# Designing an antibody Fv against a RelE/ParE family toxin

How does a binder grip a surface of long, flexible, positively charged side chains with hydrophobic residues scattered among them? Burying a charge costs hydration, which the new contacts have to repay. That is the problem posed by this site on a bacterial RelE/ParE family toxin, from a type II toxin-antitoxin system. All structures and effects on binding here are computed, not measured.

Target: MIKSFRDQETQKVFSRQRSRKLPPDIQQVAYRKLRMLSNAQTLADLRIPPANRLEKLAGDRAGQYSIRINDQWRICFEWHDGGAYKVEIVDYH

Starting Fv: VH: QVQLVQSGAEVKKPGASVKVSCKASGYTEEEYDIHWVRQAPGQGLEWMGETLFLYDDNTYNEKFKGKATMTRDTSTSTAYMELSSLRSEDTAVYYCTIMGFFDPHSSYWGQGTLVTVSS VL: DIVMTQTPLSLSVTPGQPASISCRSSQSLHLSGTNDSIEWYLQKPGQSPKLLIYKVSNRASGVPDRFSGSGSGTGFTLKISRVEAEDVGVYYCFQSRGPPATFGGGTKLEIK

A model of the two together, with the target as the first chain:
Amino acid sequence: MIKSFRDQETQKVFSRQRSRKLPPDIQQVAYRKLRMLSNAQTLADLRIPPANRLEKLAGDRAGQYSIRINDQWRICFEWHDGGAYKVEIVDYH
Amino acid sequence: QVQLVQSGAEVKKPGASVKVSCKASGYTEEEYDIHWVRQAPGQGLEWMGETLFLYDDNTYNEKFKGKATMTRDTSTSTAYMELSSLRSEDTAVYYCTIMGFFDPHSSYWGQGTLVTVSS
Amino acid sequence: DIVMTQTPLSLSVTPGQPASISCRSSQSLHLSGTNDSIEWYLQKPGQSPKLLIYKVSNRASGVPDRFSGSGSGTGFTLKISRVEAEDVGVYYCFQSRGPPATFGGGTKLEIK
């Protein structure tokens, strides 16, 4: 279950509201990934499909995980107690 | 001017396969979420699965895993659903649809493809 | 799977009278406080389904204002303030919260 969002644009996409700030071509894919995140019971659930490429992040984002939207964009989040926190769509050049 | 045009009706014997096509034209979004829905004679609508067309990411209703295979061809903007090992219970109209996502931009349905399975 | 239960199974309505169709989900469709992923479709005789209502209460393009949707959580209602002959068909609610997405069983609306 998603417990909190880091930014308004990610929350808009999860609410099926178009974001003017995010690329239009990623928003439907991002929504599908956010739905997977919301329905996940354990972190391991997010390994399916493999294209998610679930990753534990390091450095500036230590304590976070990501799943991929595409080669550039990701959803980053903190995971604890069966929930996702500070969920954010991130440009990962 | 968005249109989803499906292949024509099919009559098949039990044990055969069928491949239903769904060609999208006029759609301007870069990504399509194409759904497949069936309707057996006199019955309601049943969701079979969906394809993120550009990403080729499929989600199946577990009821239809092993029965249905969804594929697509980006060069022709065509989605496909193949049904294998056909049985009489598979007789239905099969619809493809792009279901509206943001602010009802896009809820477009194909005309349906009747697949009849008879001995 | 989220089961969508529609009531009634059929309606026979005199033109000009109101109609109300209920849909109940086996699980809450509420996600993070803001998004109930429910839609209403009408399938007229011999036609493909057509979207009427999305996100509980928003009318799709070209849908008359006599159609309205309401509800939250597990209970949702489609209302037609004054039924017209063109409204005949089968109405379906649809949820897309979880895989699988599921339709309600349908409600047939007829003119008396």

Numbering is sequential along each chain. Binder residues are marked heavy or light, and all others belong to the target. Each mutant is compared with the parent sequence, meaning the best design so far.

## 1. Light E39I and S96F

The light chain takes E to I at position 39 and S to F at position 96. Predicted verdict: neutral, so the parent sequence stays.

Light I39 gives up the glutamate's salt bridge to R16, and light F96 trades a backbone hydrogen bond to R35 for packing on R16. The pose shifts and heavy E50 pairs with R16, which may offset the losses.

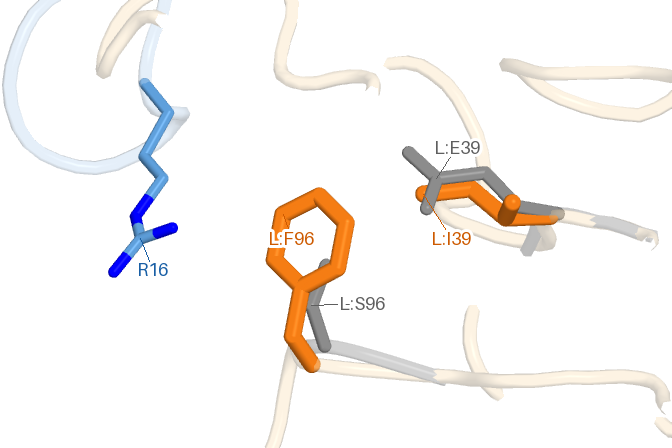
Light E39I and S96F near R16, with the old binder laid onto the new pose; old side chains are gray, new ones orange and target residues blue. Each close-up shows one of several predicted models, with close polar atoms joined by dashes; the text follows the consensus of the predictions, so the two can differ.

## 2. Heavy D33E and G100P

Were the heavy chain to take D to E at position 33 and G to P at position 100, predicted binding would stay about level.

Heavy position 33 loses its salt bridge to R32, and heavy position 100 its backbone hydrogen bond to R16. New links from heavy E50 to R35 and light S37 to R16 may compensate. Neither replacement is kept.

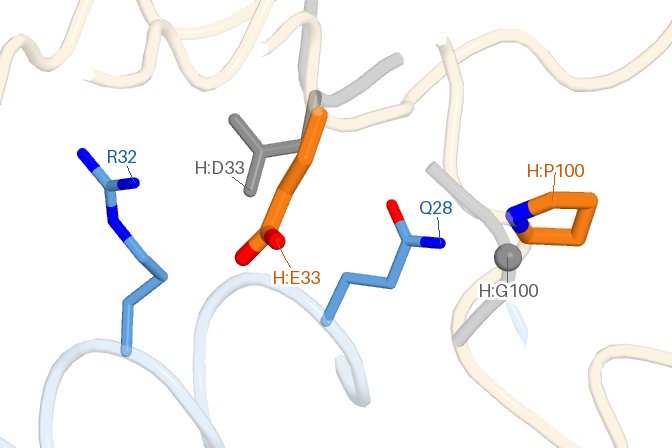
Heavy D33E and G100P with Q28 and R32.

## 3. Heavy E31D and light S37F

For E to D at heavy position 31 with S to F at light position 37, the computed call is a gain. Both enter the parent sequence.

In CDR-H1, the glutamate only grazes the target. In the shifted pose, the shorter aspartate forms a salt bridge with R32, and it packs on and makes backbone hydrogen bonds with both Q28 and R32. In CDR-L1, light F37 exchanges a hydrogen bond to Y31 for aromatic packing on F14. Heavy D33 and E50 also pair with R35. Either replacement, or both, could account for the gain.

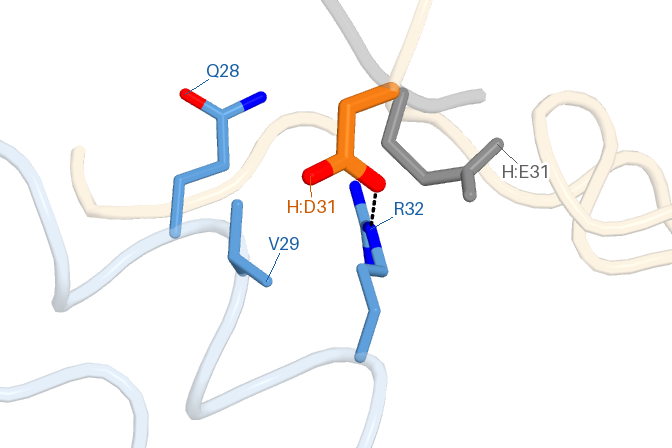
Heavy E31D with Q28, V29 and R32, the old binder laid onto the new pose.

## 4. Heavy E50D and L52R

Following E to D at position 50 and L to R at position 52 in CDR-H2, predicted binding is sharply reduced. The pair is dropped.

In the parent sequence, heavy E50 forms a salt bridge with R35 and a hydrogen bond with N39, while heavy L52 rests on R35 and M36. The mutant cannot be placed reliably, so its contacts are unknown. Plausibly the shorter acid falls out of reach, or the new arginine is repelled by the basic helix.

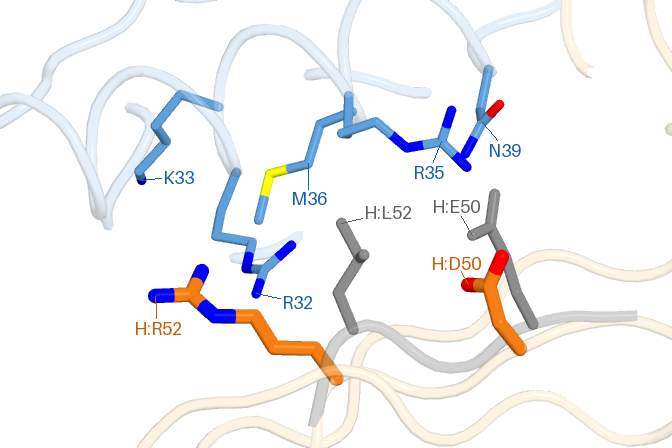
Heavy E50D and L52R laid onto the earlier pose, with R32, K33, R35, M36 and N39.

## 5. Light P99V

Taken alone, P to V at light position 99 is predicted to bind less tightly than the parent sequence, and is not kept.

In CDR-L3, valine packs on N39, which proline only brushes. However, the pose shifts and heavy D31 loses its backbone hydrogen bonds to Q28 and R32. That distant cost seems to outweigh the local contact.

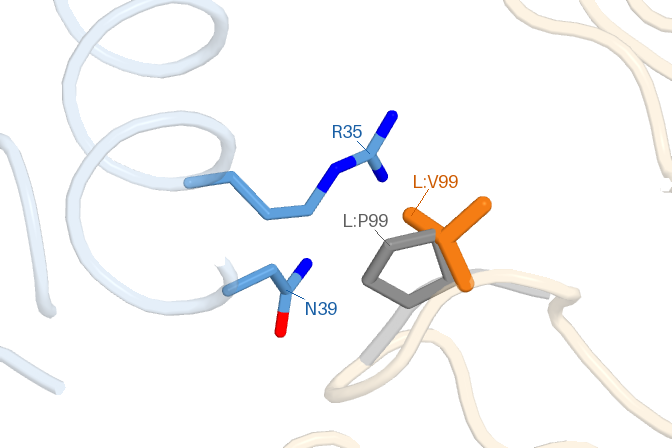
Light P99V with R35 and N39, the old binder laid onto the new pose.

## 6. Light S32G

There is reason to expect that S to G at light position 32 makes binding stronger. It joins the parent sequence.

This CDR-L1 serine packs on Q11 and makes a backbone hydrogen bond with it, whereas glycine hardly reaches it. The contacts do not explain the gain, though glycine may let the loop settle with less strain.

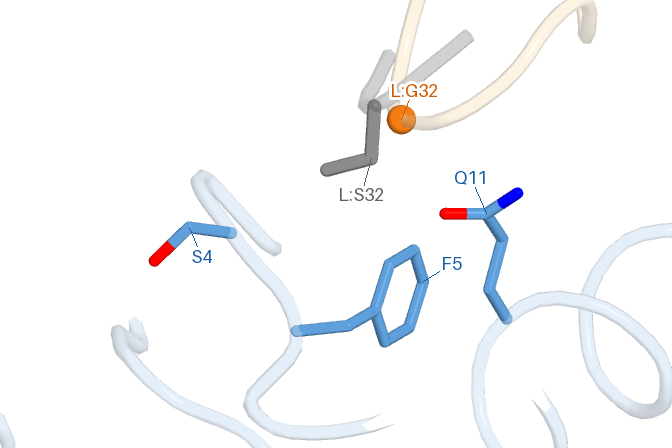
Light S32G with S4, F5 and Q11.

## 7. Heavy D57S and light S96N

This mutant combines D to S at heavy position 57 with S to N at light position 96. Predicted verdict: gain, and both are carried forward.

Heavy position 57 stays at the fringe near M36, shedding a charge that has no partner there. In CDR-L3, where serine makes only glancing contact with R35, light N96 hydrogen-bonds to it through both backbone and side chain. An amide oxygen suits arginine's donors, but the two replacements are not tested separately.

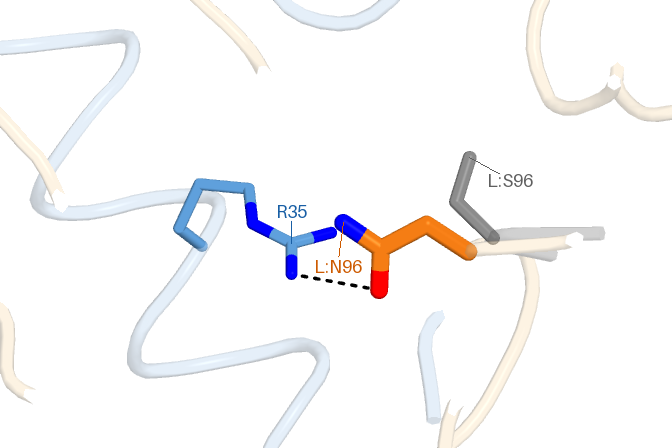
Light S96N with R35.

## 8. Heavy S57D and light L31Y

Were the binder to take S to D at heavy position 57 and L to Y at light position 31, the predicted result would be a large loss of binding. Neither is kept.

Light L31 nestles against I2, K3, F5 and F14. The bulkier tyrosine instead lies on M1 and S38, hydrogen-bonding to the latter. The pose shifts, and although heavy D57 gains a backbone hydrogen bond to R32, heavy D31 loses its hold on that arginine. Earlier parent sequences tolerate heavy D57, so the tyrosine is the likelier cause.

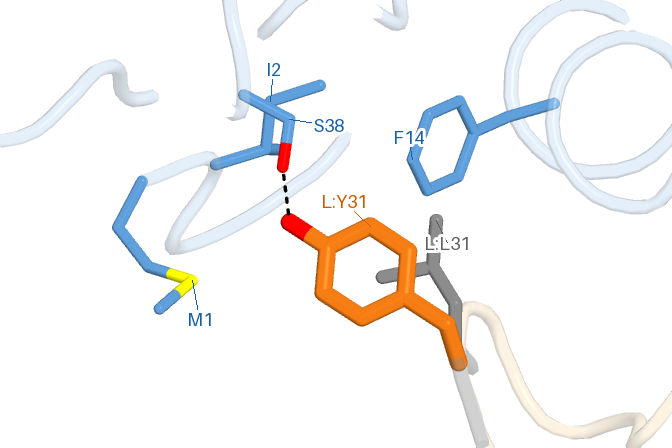
Light L31Y with M1, I2, F14 and S38, the old binder laid onto the new pose.

## 9. Heavy Y32Q

The computed call for Y to Q at heavy position 32 is essentially no change, and the parent sequence stands.

Both side chains merely skim R32, so the ring appears to add little to the interface. Next door, heavy D33 swaps one arginine partner for another, R32 for R35.

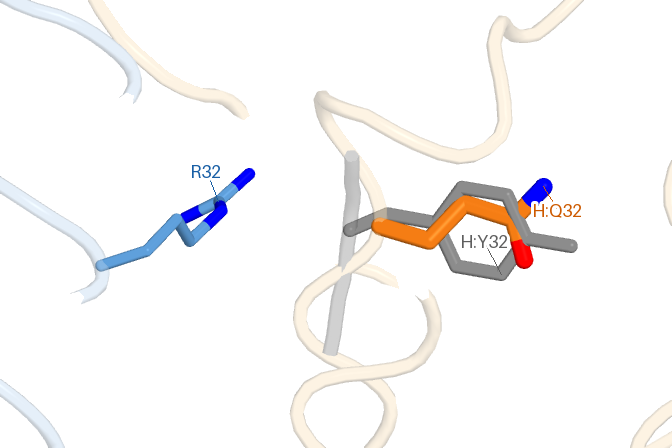
Heavy Y32Q with R32.

## 10. Heavy Y55R and F102S

Following Y to R at heavy position 55 and F to S at heavy position 102, modelled binding is reduced. Both are discarded.

Heavy Y55 covers R32, K33, M36 and P49. Arginine keeps only the M36 packing and brings a positive charge close to K33. In CDR-H3, heavy F102 spans V13, R16, R18, Q27 and Y31, a space that serine cannot fill. Neighboring heavy F101 takes over part of that surface, apparently too little to make up for losing both rings.

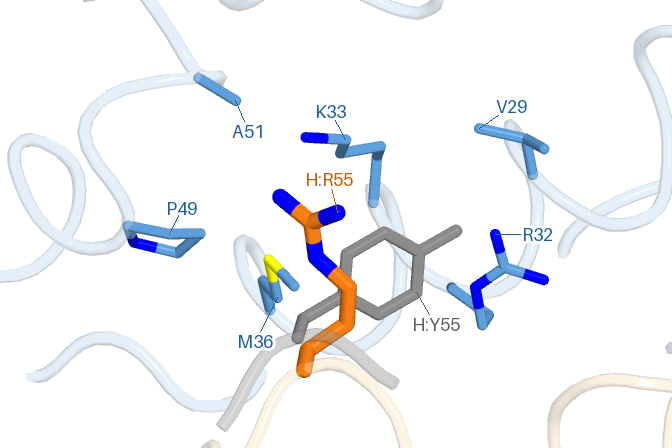
Heavy Y55R with V29, R32, K33, M36, P49 and A51.

## 11. Light L31Q and G32P

Taken together, L to Q at light position 31 and G to P at light position 32 are predicted to bind far less tightly than the parent sequence, which stays.

Glutamine keeps F14 and hydrogen-bonds to S38, but leaves I2, K3 and F5. Proline packs on M1 and probably stiffens the loop. The pose shifts, again pulling heavy D31 from R32. This mutant alone cannot apportion the loss.

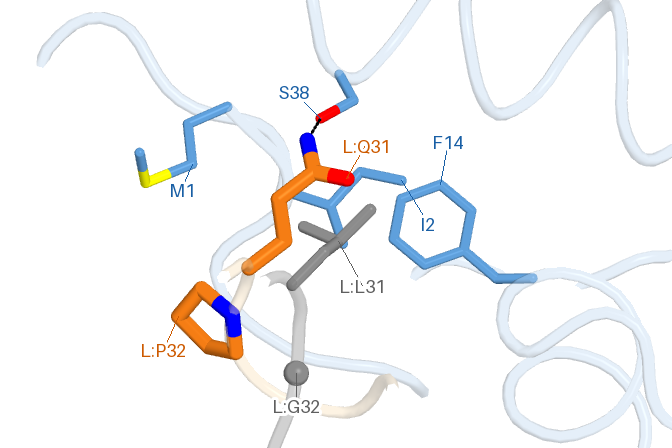
Light L31Q and G32P with M1, I2, F14 and S38, the old binder laid onto the new pose.

## 12. Heavy D31S and light G98D

There is reason to expect that D to S at heavy position 31, with G to D at light position 98, makes binding weaker. Neither is retained.

Heavy S31 preserves the backbone hydrogen bonds to Q28 and R32, but loses the packing and offers R32 a neutral hydrogen bond in place of a salt bridge. Light D98 packs on M1, which glycine scarcely meets, while light R97 loses its contacts with M1 and I2. Either change could be costly.

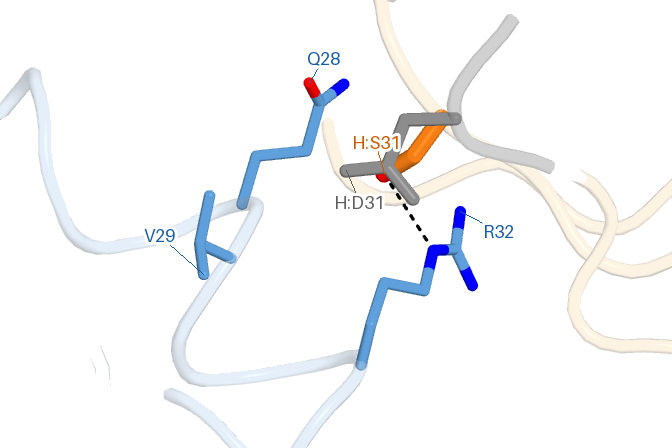
Heavy D31S with Q28, V29 and R32.

## 13. Light L31Q

Here L to Q at light position 31 is made by itself. Predicted verdict: a large loss, so leucine stays.

Glutamine packs on M1 and F14 and hydrogen-bonds to S38, again abandoning I2, K3 and F5. Heavy T59 also lets go of N39. This replacement suffices for a large loss without the proline of mutant 11. Together with the tyrosine mutant, it suggests that a bond to S38 is a poor substitute for leucine's snug hydrophobic fit.

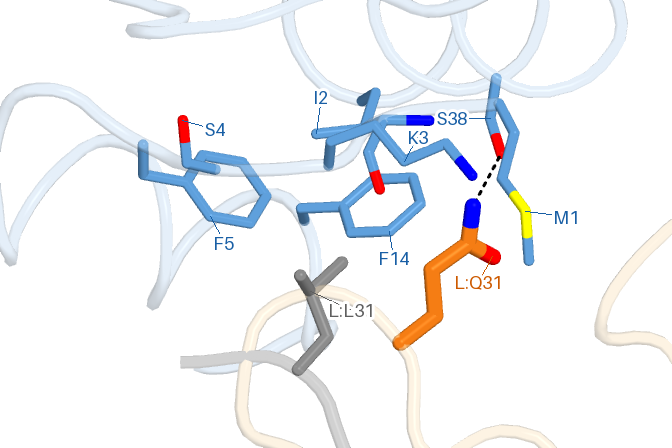
Light L31Q with M1, I2, K3, S4, F5, F14 and S38.

## 14. Light P99V

Were the current parent sequence to take P to V at light position 99, predicted binding would be about the same. Proline stays.

Both residues now pack on N39, and the pose holds. The loss in mutant 5 therefore seems to reflect that earlier background and its shift in pose, more than a need for proline.

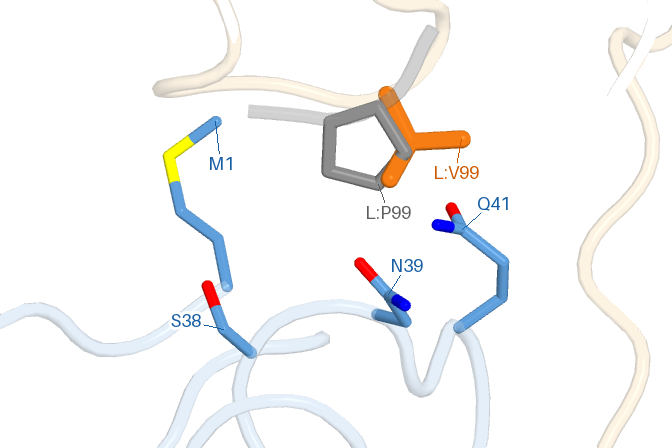
Light P99V with M1, S38, N39 and Q41.

## 15. Light T34V

The computed call for T to V at light position 34 is no appreciable change, and it is not adopted.

Threonine sits loosely by Q11 and S15 at the edge of the site. The similarly shaped valine packs on Q11, evidently too small a contact to matter.

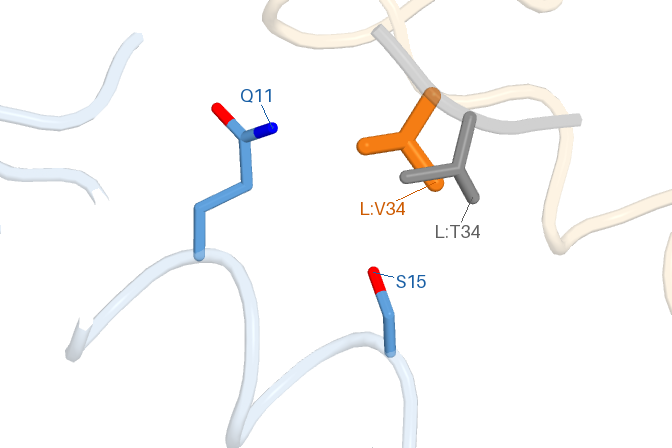
Light T34V with Q11 and S15.

## What the target wants

The best design overall is mutant 7, predicted to bind far better than the start. It carries heavy E31D and D57S, and light S32G, S37F and S96N.

Final Fv: VH: QVQLVQSGAEVKKPGASVKVSCKASGYTEEDYDIHWVRQAPGQGLEWMGETLFLYDSNTYNEKFKGKATMTRDTSTSTAYMELSSLRSEDTAVYYCTIMGFFDPHSSYWGQGTLVTVSS VL: DIVMTQTPLSLSVTPGQPASISCRSSQSLHLGGTNDFIEWYLQKPGQSPKLLIYKVSNRASGVPDRFSGSGSGTGFTLKISRVEAEDVGVYYCFQNRGPPATFGGGTKLEIK

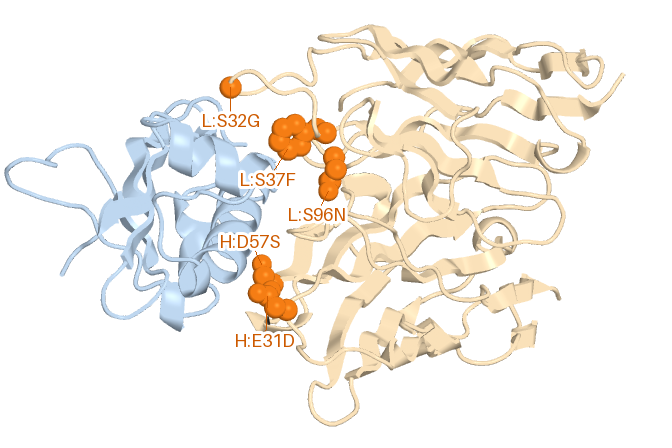
The final complex, with the target pale blue, the binder pale orange and side chains that differ from the start as orange spheres.

The predictions favor acids placed to meet the arginines: heavy D31 and D33 at R32, heavy E50 at R35, heavy D103 at R18 and light E39 at R16. Neutral partners complete the network, with light N96 at R35 and heavy T59 at N39. Not every salt bridge appears essential, as mutants 1 and 2 show.

They also favor well-fitted hydrophobic side chains. The clearest case is leucine at light 31, against I2, F5 and F14. Light F37 adds packing on F14, heavy L52 and Y55 flank M36, and heavy F102 fills the surface around V13 and Y31, though these are tested only in pairs of replacements. Glycine is preferred to serine at light 32, while heavy 32 and light 34 tolerate the replacements tried.

The predictions argue against larger or more polar residues at light 31, arginines facing the R32 to R35 stretch, and changes that pull heavy D31 away from R32.